# Substitutions in a nanobody against an archaeal DUF1805 protein

The target, an archaeal DUF1805 domain-containing protein: MLIEQIPLENGCALGLRFEMQKYPLLVIRAEKGFLMCGYLNVSAAETLGDVAVKVKGVQSFGDMLKATVVEVTKFARELGVETGMTGREALEKMF

The starting nanobody (VHH), 125 residues: QVQLVESGGGSVQAGGSLRLSCAASGRTSGLILMAWFRQAPGKERENVAVIYWKSGNTYYAESVKGRFTISRDNAKNTVYLQMNSLKPEDTAVYYCAAVDRNSVGYTFEDFVSYWGQGTQVTVSS

Predicted complex (target, then binder):
């Protein structure tokens, strides 16, 4: 398991990497919300009232930051996060 | 391209102080933070202190908290590391580092976009 500082322009985010069998479970948490990998469920985050966004096809924190956001929760959208943004752009709105 | 130039290294007795400087030049408008790393003989390089450009927030390695202070000159692209109460275990090459807003990495160190050449700090008993 790896926990790392993810340096962003608007703040320091926390990266979590947990090795599954073939692919890592990846999360990057900012101050007000988080970016999830394909292992996690956006509908669950929506029900819980989370500020959350999802990218797919990622194997590193760097991949997460470059990848295109494919799903967003209602509360993430309220912060101005939209699908089509990069993971980095979405996280920058969560500080 | 950004160039980083460290200065202020040298030898000092345990308990003494040194102040390192790092001047950044070139296309510095894209930098989001600057940091100090160090590498002691036979050890991996480690992050010592970080200062974020926009917020001014600072972060320190546990081994240097309360003894080292990172700061920034508002009028220049220069950062400082004030090192007080120095111990022999602080002996290392100290590197200035900068992170660009578009950088990506696996670990925090991997996010570093630009490195200085390093300056030696030696603390004798």
């Amino acid at each position: 398991m790896l926990i790392e500082q993810i340096p962003l322009e608007n703040g320091c985010a926390l990266g979590l990497r947990f090795e599954m069998q073939k692919y890592p479970l990846l999360v990057i948490r900012a101050e007000k919300g988080f970016l999830m990998c394909g292992y996690l469920n956006v509908s669950a985050a929506e029900t819980l009232g989370d500020v959350a966004v999802k990218v797919k096809g990622v194997q590193s924190f760097g991949d997460m930051l470059k990848a295109t956001v494919v799903e967003v929760t209602k509360f993430a959208r309220e912060l101005g996060v939209e699908t089509g943004m990069t993971g980095r752009e979405a996280l920058e709105k969560m500080f | 391209q950004v160039q980083l130039v460290e200065s202020g290294g040298g030898s000092v007795q345990a308990g003494g102080s040194l102040r390192l400087s790092c001047a950044a030049s070139g296309r510095t408008s894209g930098l989001i933070l600057m940091a100090w790393f160090r590498q002691a003989p036979g050890k991996e390089r480690e992050n010592v202190a970080v200062i974020y450009w926009k917020s001014g927030n600072t972060y320190y390695a546990e081994s240097v908290k309360g003894r080292f202070t990172i700061s920034r000159d508002n009028a220049k692209n220069t950062v400082y590391l004030q090192m007080n109460s120095l111990k022999p275990e602080d002996t290392a090459v100290y590197y200035c580092a900068a992170v660009d807003r578009n950088s990506v990495g696996y670990t925090f160190e991997d996010f570093v976009s630009y490195w200085g050449q390093g300056t030696q700090v030696t603390v004798s008993s």

The site takes in the target's N-terminal strands, the loop at Glu9 and Asn10, and a helical patch around Gly62, Leu65, Lys66 and Arg88. The binder meets it mainly through CDR3, with help from CDR1 and CDR2. Numbering runs sequentially along each chain, with no antibody scheme.

All structures and binding effects here are computed, and none is measured. Each variant is compared with the parent, the best design up to that point.

## Y106F

The binder's Tyr106, in CDR3, rests against target Leu2 and Arg17, and phenylalanine removes only its hydroxyl. The variant ranks far lower, with no reliable placement on the target. The hydroxyl makes no modelled hydrogen bond, so the contacts leave the loss unexplained, though the position may need a polar tip.

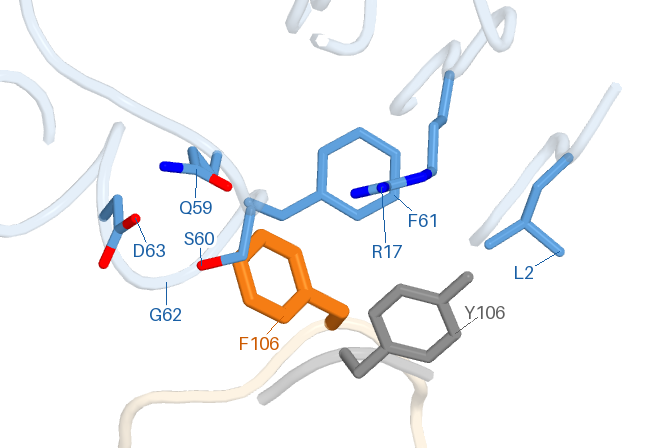
Y106F laid onto the parent's pose near Leu2, Arg17 and Gln59 to Asp63, with the old side chain gray, the new one orange and target residues blue. The close-ups each come from a single predicted structure, whose polar contacts are dashed; the text follows the consensus of the predictions, so the two can differ.

## S103A

Ser103 in CDR3 hydrogen-bonds through its backbone to target Arg88. With alanine here, predicted affinity is essentially unchanged. The bond persists, which suggests that the serine hydroxyl is dispensable. The parent keeps serine.

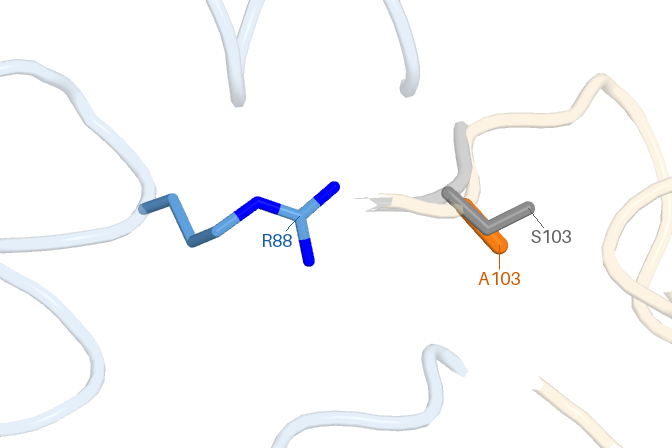
S103A beside target Arg88.

## Y52K

Lysine replaces Tyr52 of CDR2, which hydrogen-bonds to target Gln5 and lies against Pro7, Gly11 and Cys12. Predicted affinity decreases sharply, and the binder has no dependable pose. A flexible, charged chain probably covers this largely nonpolar patch less well than a flat ring.

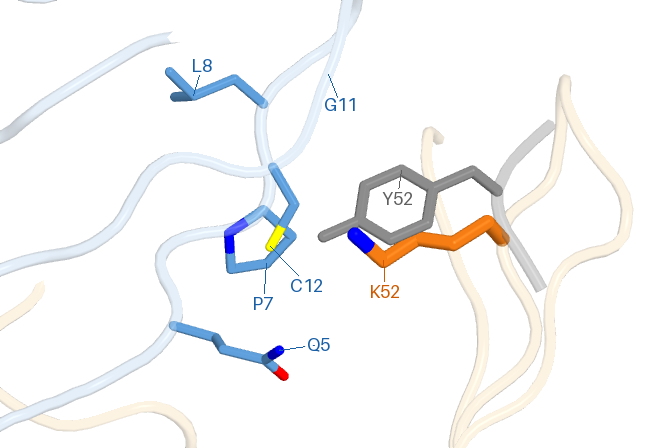
Y52K with target Gln5, Pro7, Leu8, Gly11 and Cys12.

## G105D

Gly105 in CDR3 only grazes target Phe61 and Gly62. Aspartate puts the variant far lower in rank, and its docking is uncertain. The loop may need glycine's small size or its wider range of backbone angles.

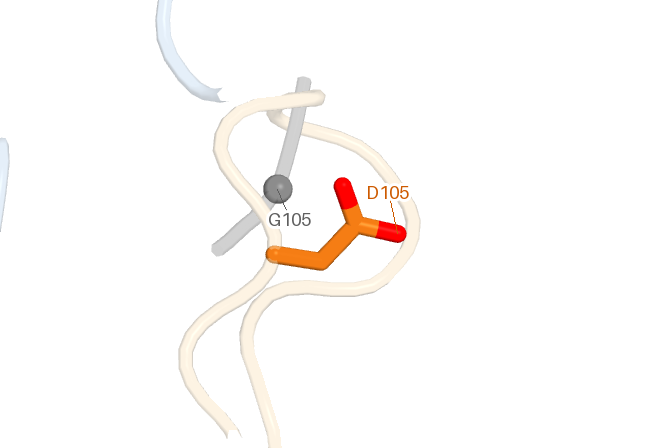
G105D laid onto the parent's pose, with no target residue near enough to draw.

## S103F

This substitution puts a large ring on Ser103, whose backbone bonds to target Arg88. The result is a steep decrease in predicted affinity, with no convincing complex. Since alanine is tolerated, the added bulk is a likelier cause than the missing hydroxyl.

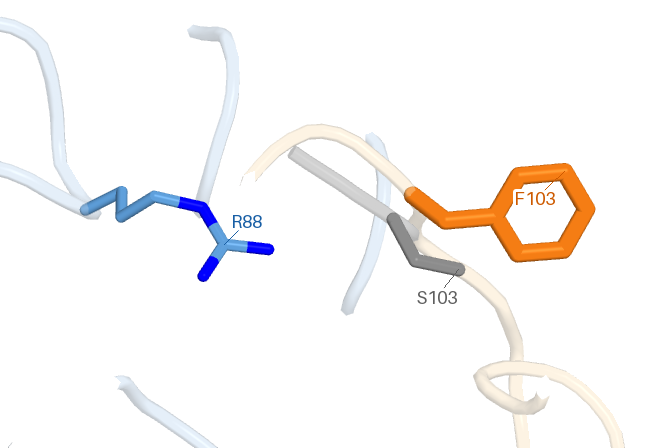
S103F beside target Arg88.

## W53F

Trp53 in CDR2 has no lasting contact with the target, and phenylalanine gives it a smaller ring. The variant ranks far higher and becomes the parent. Phe53 also stays off the target, but neighbouring Lys54 now packs against target Asn10, its hydrogen-bond partner from the start. The smaller ring may let CDR2 settle better, although that contact hardly explains so large a gain.

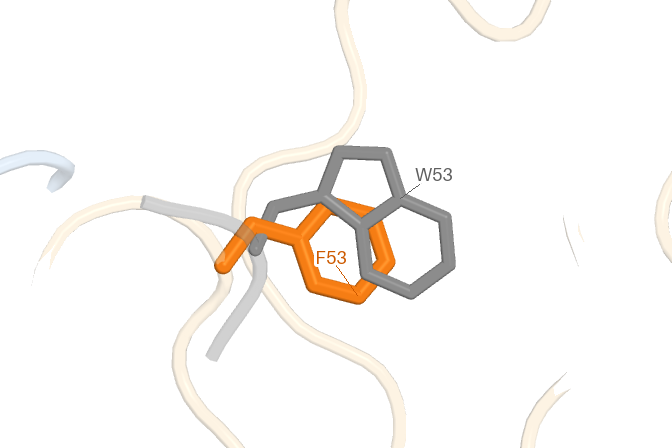
W53F, with no target residue within drawing range.

## N102D

Asn102 in CDR3 also makes a backbone hydrogen bond to target Arg88. Aspartate, similar in shape but negatively charged, ranks about level with the parent. The bond remains and binder Val104 gains contact with target Lys66, but no salt bridge to Arg88 appears. The charge seems to add little, and asparagine stays.

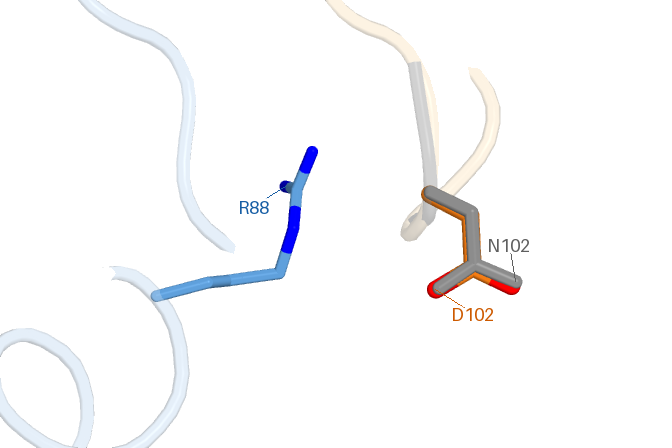
N102D next to target Arg88.

## F111L

Phe111 in CDR3 sits against target Ile6, Pro7 and Leu65, a hydrophobic patch spanning strand and helix. On substitution with leucine, predicted affinity decreases greatly and the pose becomes unreliable. Leucine is nonpolar too, so the patch likely calls for the ring's size and flat shape.

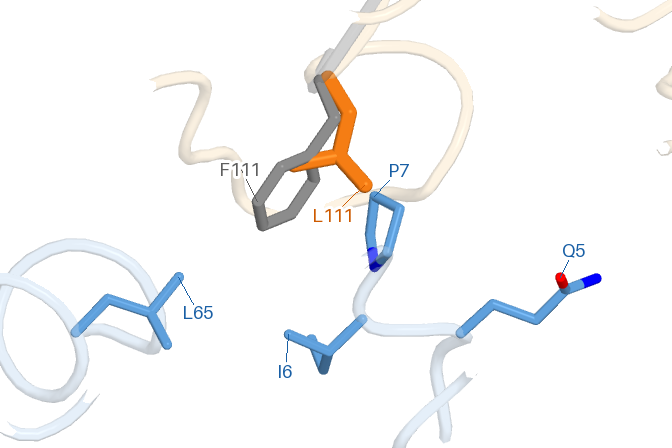
F111L laid onto the parent's pose, with target Gln5, Ile6, Pro7 and Leu65.

## R101Q

Arg101 in CDR3 forms a salt bridge with target Glu9 and a backbone hydrogen bond to target Arg88. The glutamine variant ranks far below the parent. It keeps the backbone bond, and binder Val104 picks up target Lys66, but the salt bridge is gone. Losing that charge pair is the probable cause.

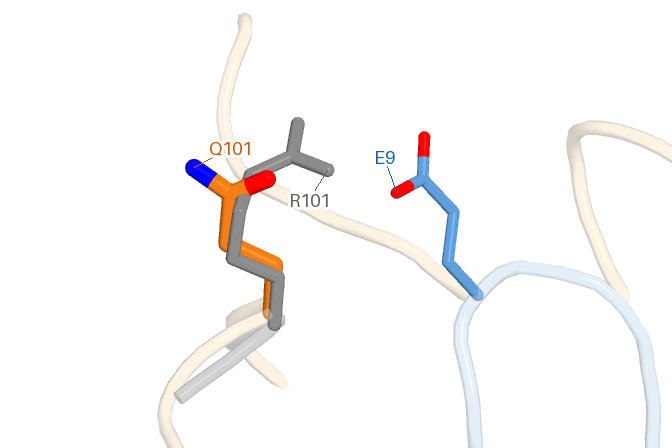
R101Q with target Glu9.

## N102L

Leucine takes the place of Asn102, the polar residue whose backbone bonds to target Arg88. The variant ranks much lower and cannot be placed with confidence. As asparagine and aspartate both serve, a small polar side chain may help hold this stretch of loop in shape.

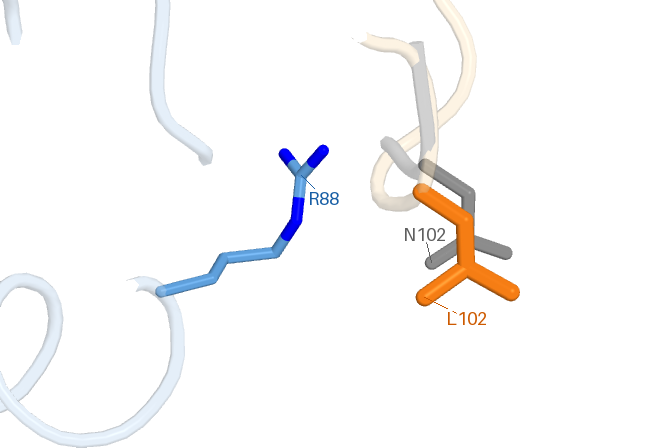
N102L next to target Arg88.

## F108Q

Phe108 in CDR3 lies over target Gln5 and Pro7 while its backbone hydrogen-bonds to target Glu4. Glutamine brings a large decrease in predicted affinity, leaving no well-defined pose. It could in principle make the same backbone bond, so the loss of the ring's packing on the strand is the likelier reason.

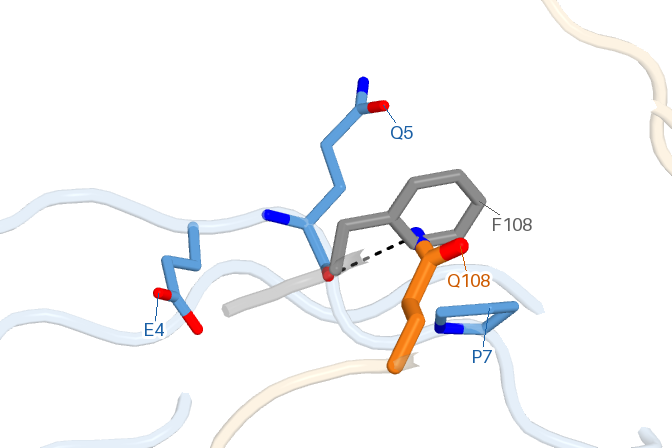
F108Q with target Glu4, Gln5 and Pro7.

## Y106E

Glutamate replaces Tyr106, the ring that contacts target Leu2 and Arg17. Predicted affinity increases, and this variant, which also carries W53F, becomes the parent.

Glu106 takes different partners, packing against target Ser60 and Phe61 and hydrogen-bonding to the backbone of Phe61 and Gly62. These last two residues begin a helix, where free backbone NH groups and the helix dipole typically favor a carboxylate. That capping interaction probably outweighs the loss of the tyrosine's contacts and of binder Val99's packing on target Pro7.

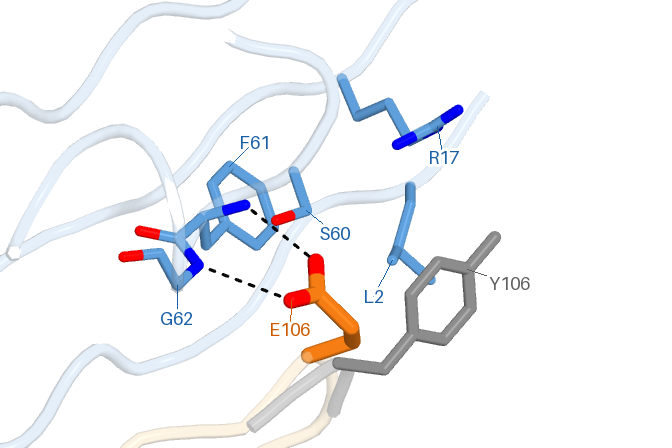
Y106E with target Leu2, Arg17, Ser60, Phe61 and Gly62.

## G105M

Methionine adds a long, nonpolar side chain at Gly105, which in the starting design just brushes target Phe61 and Gly62. The variant falls far lower in rank, without a trustworthy pose. Charged and nonpolar replacements both fare badly, pointing to a need for glycine itself, perhaps for the bend of the loop.

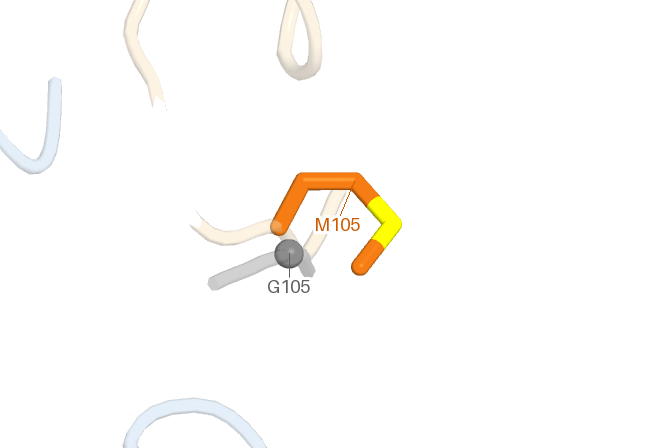
G105M, with no target residue close enough to show.

## E106M

Glu106 hydrogen-bonds to the backbone of target Phe61 and Gly62, and methionine offers similar reach without the charge. Predicted affinity decreases steeply. Met106 packs against target Leu2 and Phe61, but the hydrogen bonds are lost. Nonpolar contact apparently cannot make up for them.

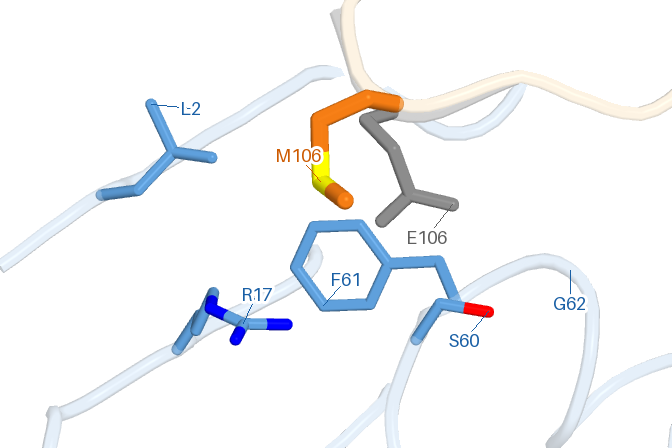
E106M with target Leu2, Arg17, Ser60, Phe61 and Gly62.

## N102D on the current parent

Aspartate again replaces Asn102, whose backbone bonds to target Arg88, this time with Glu106 present. The ranking hardly moves. The bond is retained, and the two side chains appear interchangeable in either background. Asparagine remains in the parent.

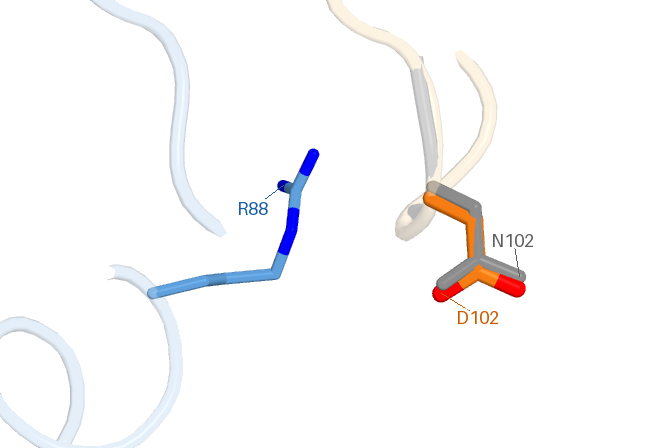
N102D beside target Arg88.

## E106V

Valine, short and branched, replaces the glutamate that reaches target Ser60, Phe61 and Gly62. This variant ranks far lower. Val106 makes only faint contact with target Leu2, Glu4 and Phe61, and forms no hydrogen bonds to the helix. With phenylalanine and methionine, it suggests that purely nonpolar side chains suit this position poorly.

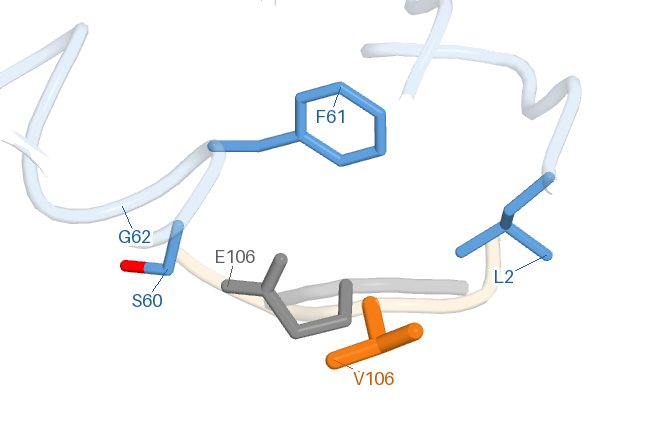
E106V with target Leu2, Ser60, Phe61 and Gly62.

## V104Y

Val104 in CDR3 contacts Gly62 and Lys66 on the target helix. The much larger tyrosine leaves predicted affinity about where it was. Tyr104 packs against target Leu65, Lys66 and Arg88, while binder Asn102 loses its backbone bond to Arg88. The gains and losses may cancel, and valine is kept.

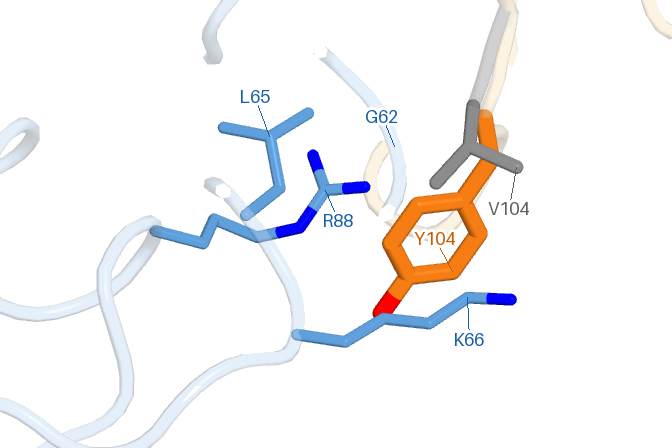
V104Y with target Gly62, Leu65, Lys66 and Arg88.

## The resulting design

The best design carries W53F and Y106E. It ranks far higher than the start, and its interface is predicted with confidence.

Its sequence: QVQLVESGGGSVQAGGSLRLSCAASGRTSGLILMAWFRQAPGKERENVAVIYFKSGNTYYAESVKGRFTISRDNAKNTVYLQMNSLKPEDTAVYYCAAVDRNSVGETFEDFVSYWGQGTQVTVSS

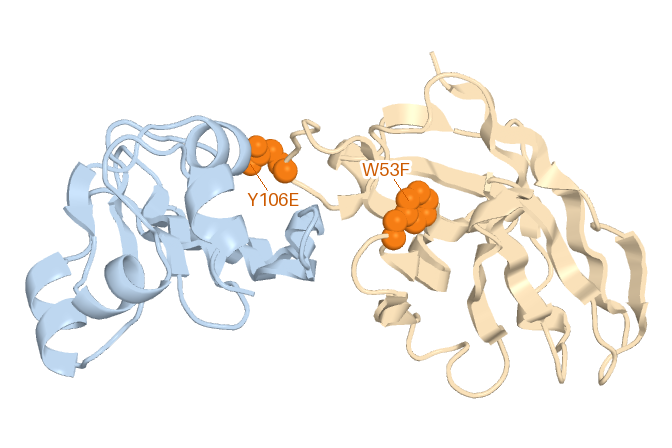
The whole final complex, with the target pale blue, the binder pale orange and the side chains changed by W53F and Y106E as orange spheres.

## What this target wants from a binder

The predictions favor aromatic binder residues around target Pro7: Tyr52 toward Gly11 and Cys12, Phe108 toward Gln5, and Phe111 toward Ile6 and Leu65. They also favor two charged anchors, binder Arg101 paired with target Glu9 and binder Glu106 at the start of the target helix at Phe61 and Gly62.

In the loop between those anchors, the favored binder residues are asparagine or aspartate at 102, a small side chain at 103 and glycine at 105, with the backbone of 101 to 103 bonding to target Arg88. Position 104 accepts valine or tyrosine. In CDR2, phenylalanine is preferred to tryptophan at 53, though neither has steady contact with the target.

The changes to avoid, on these predictions, are non-aromatic replacements at 52, 108 and 111, loss of the positive charge at 101, leucine at 102, added bulk at 103 or 105, and a purely nonpolar side chain at 106.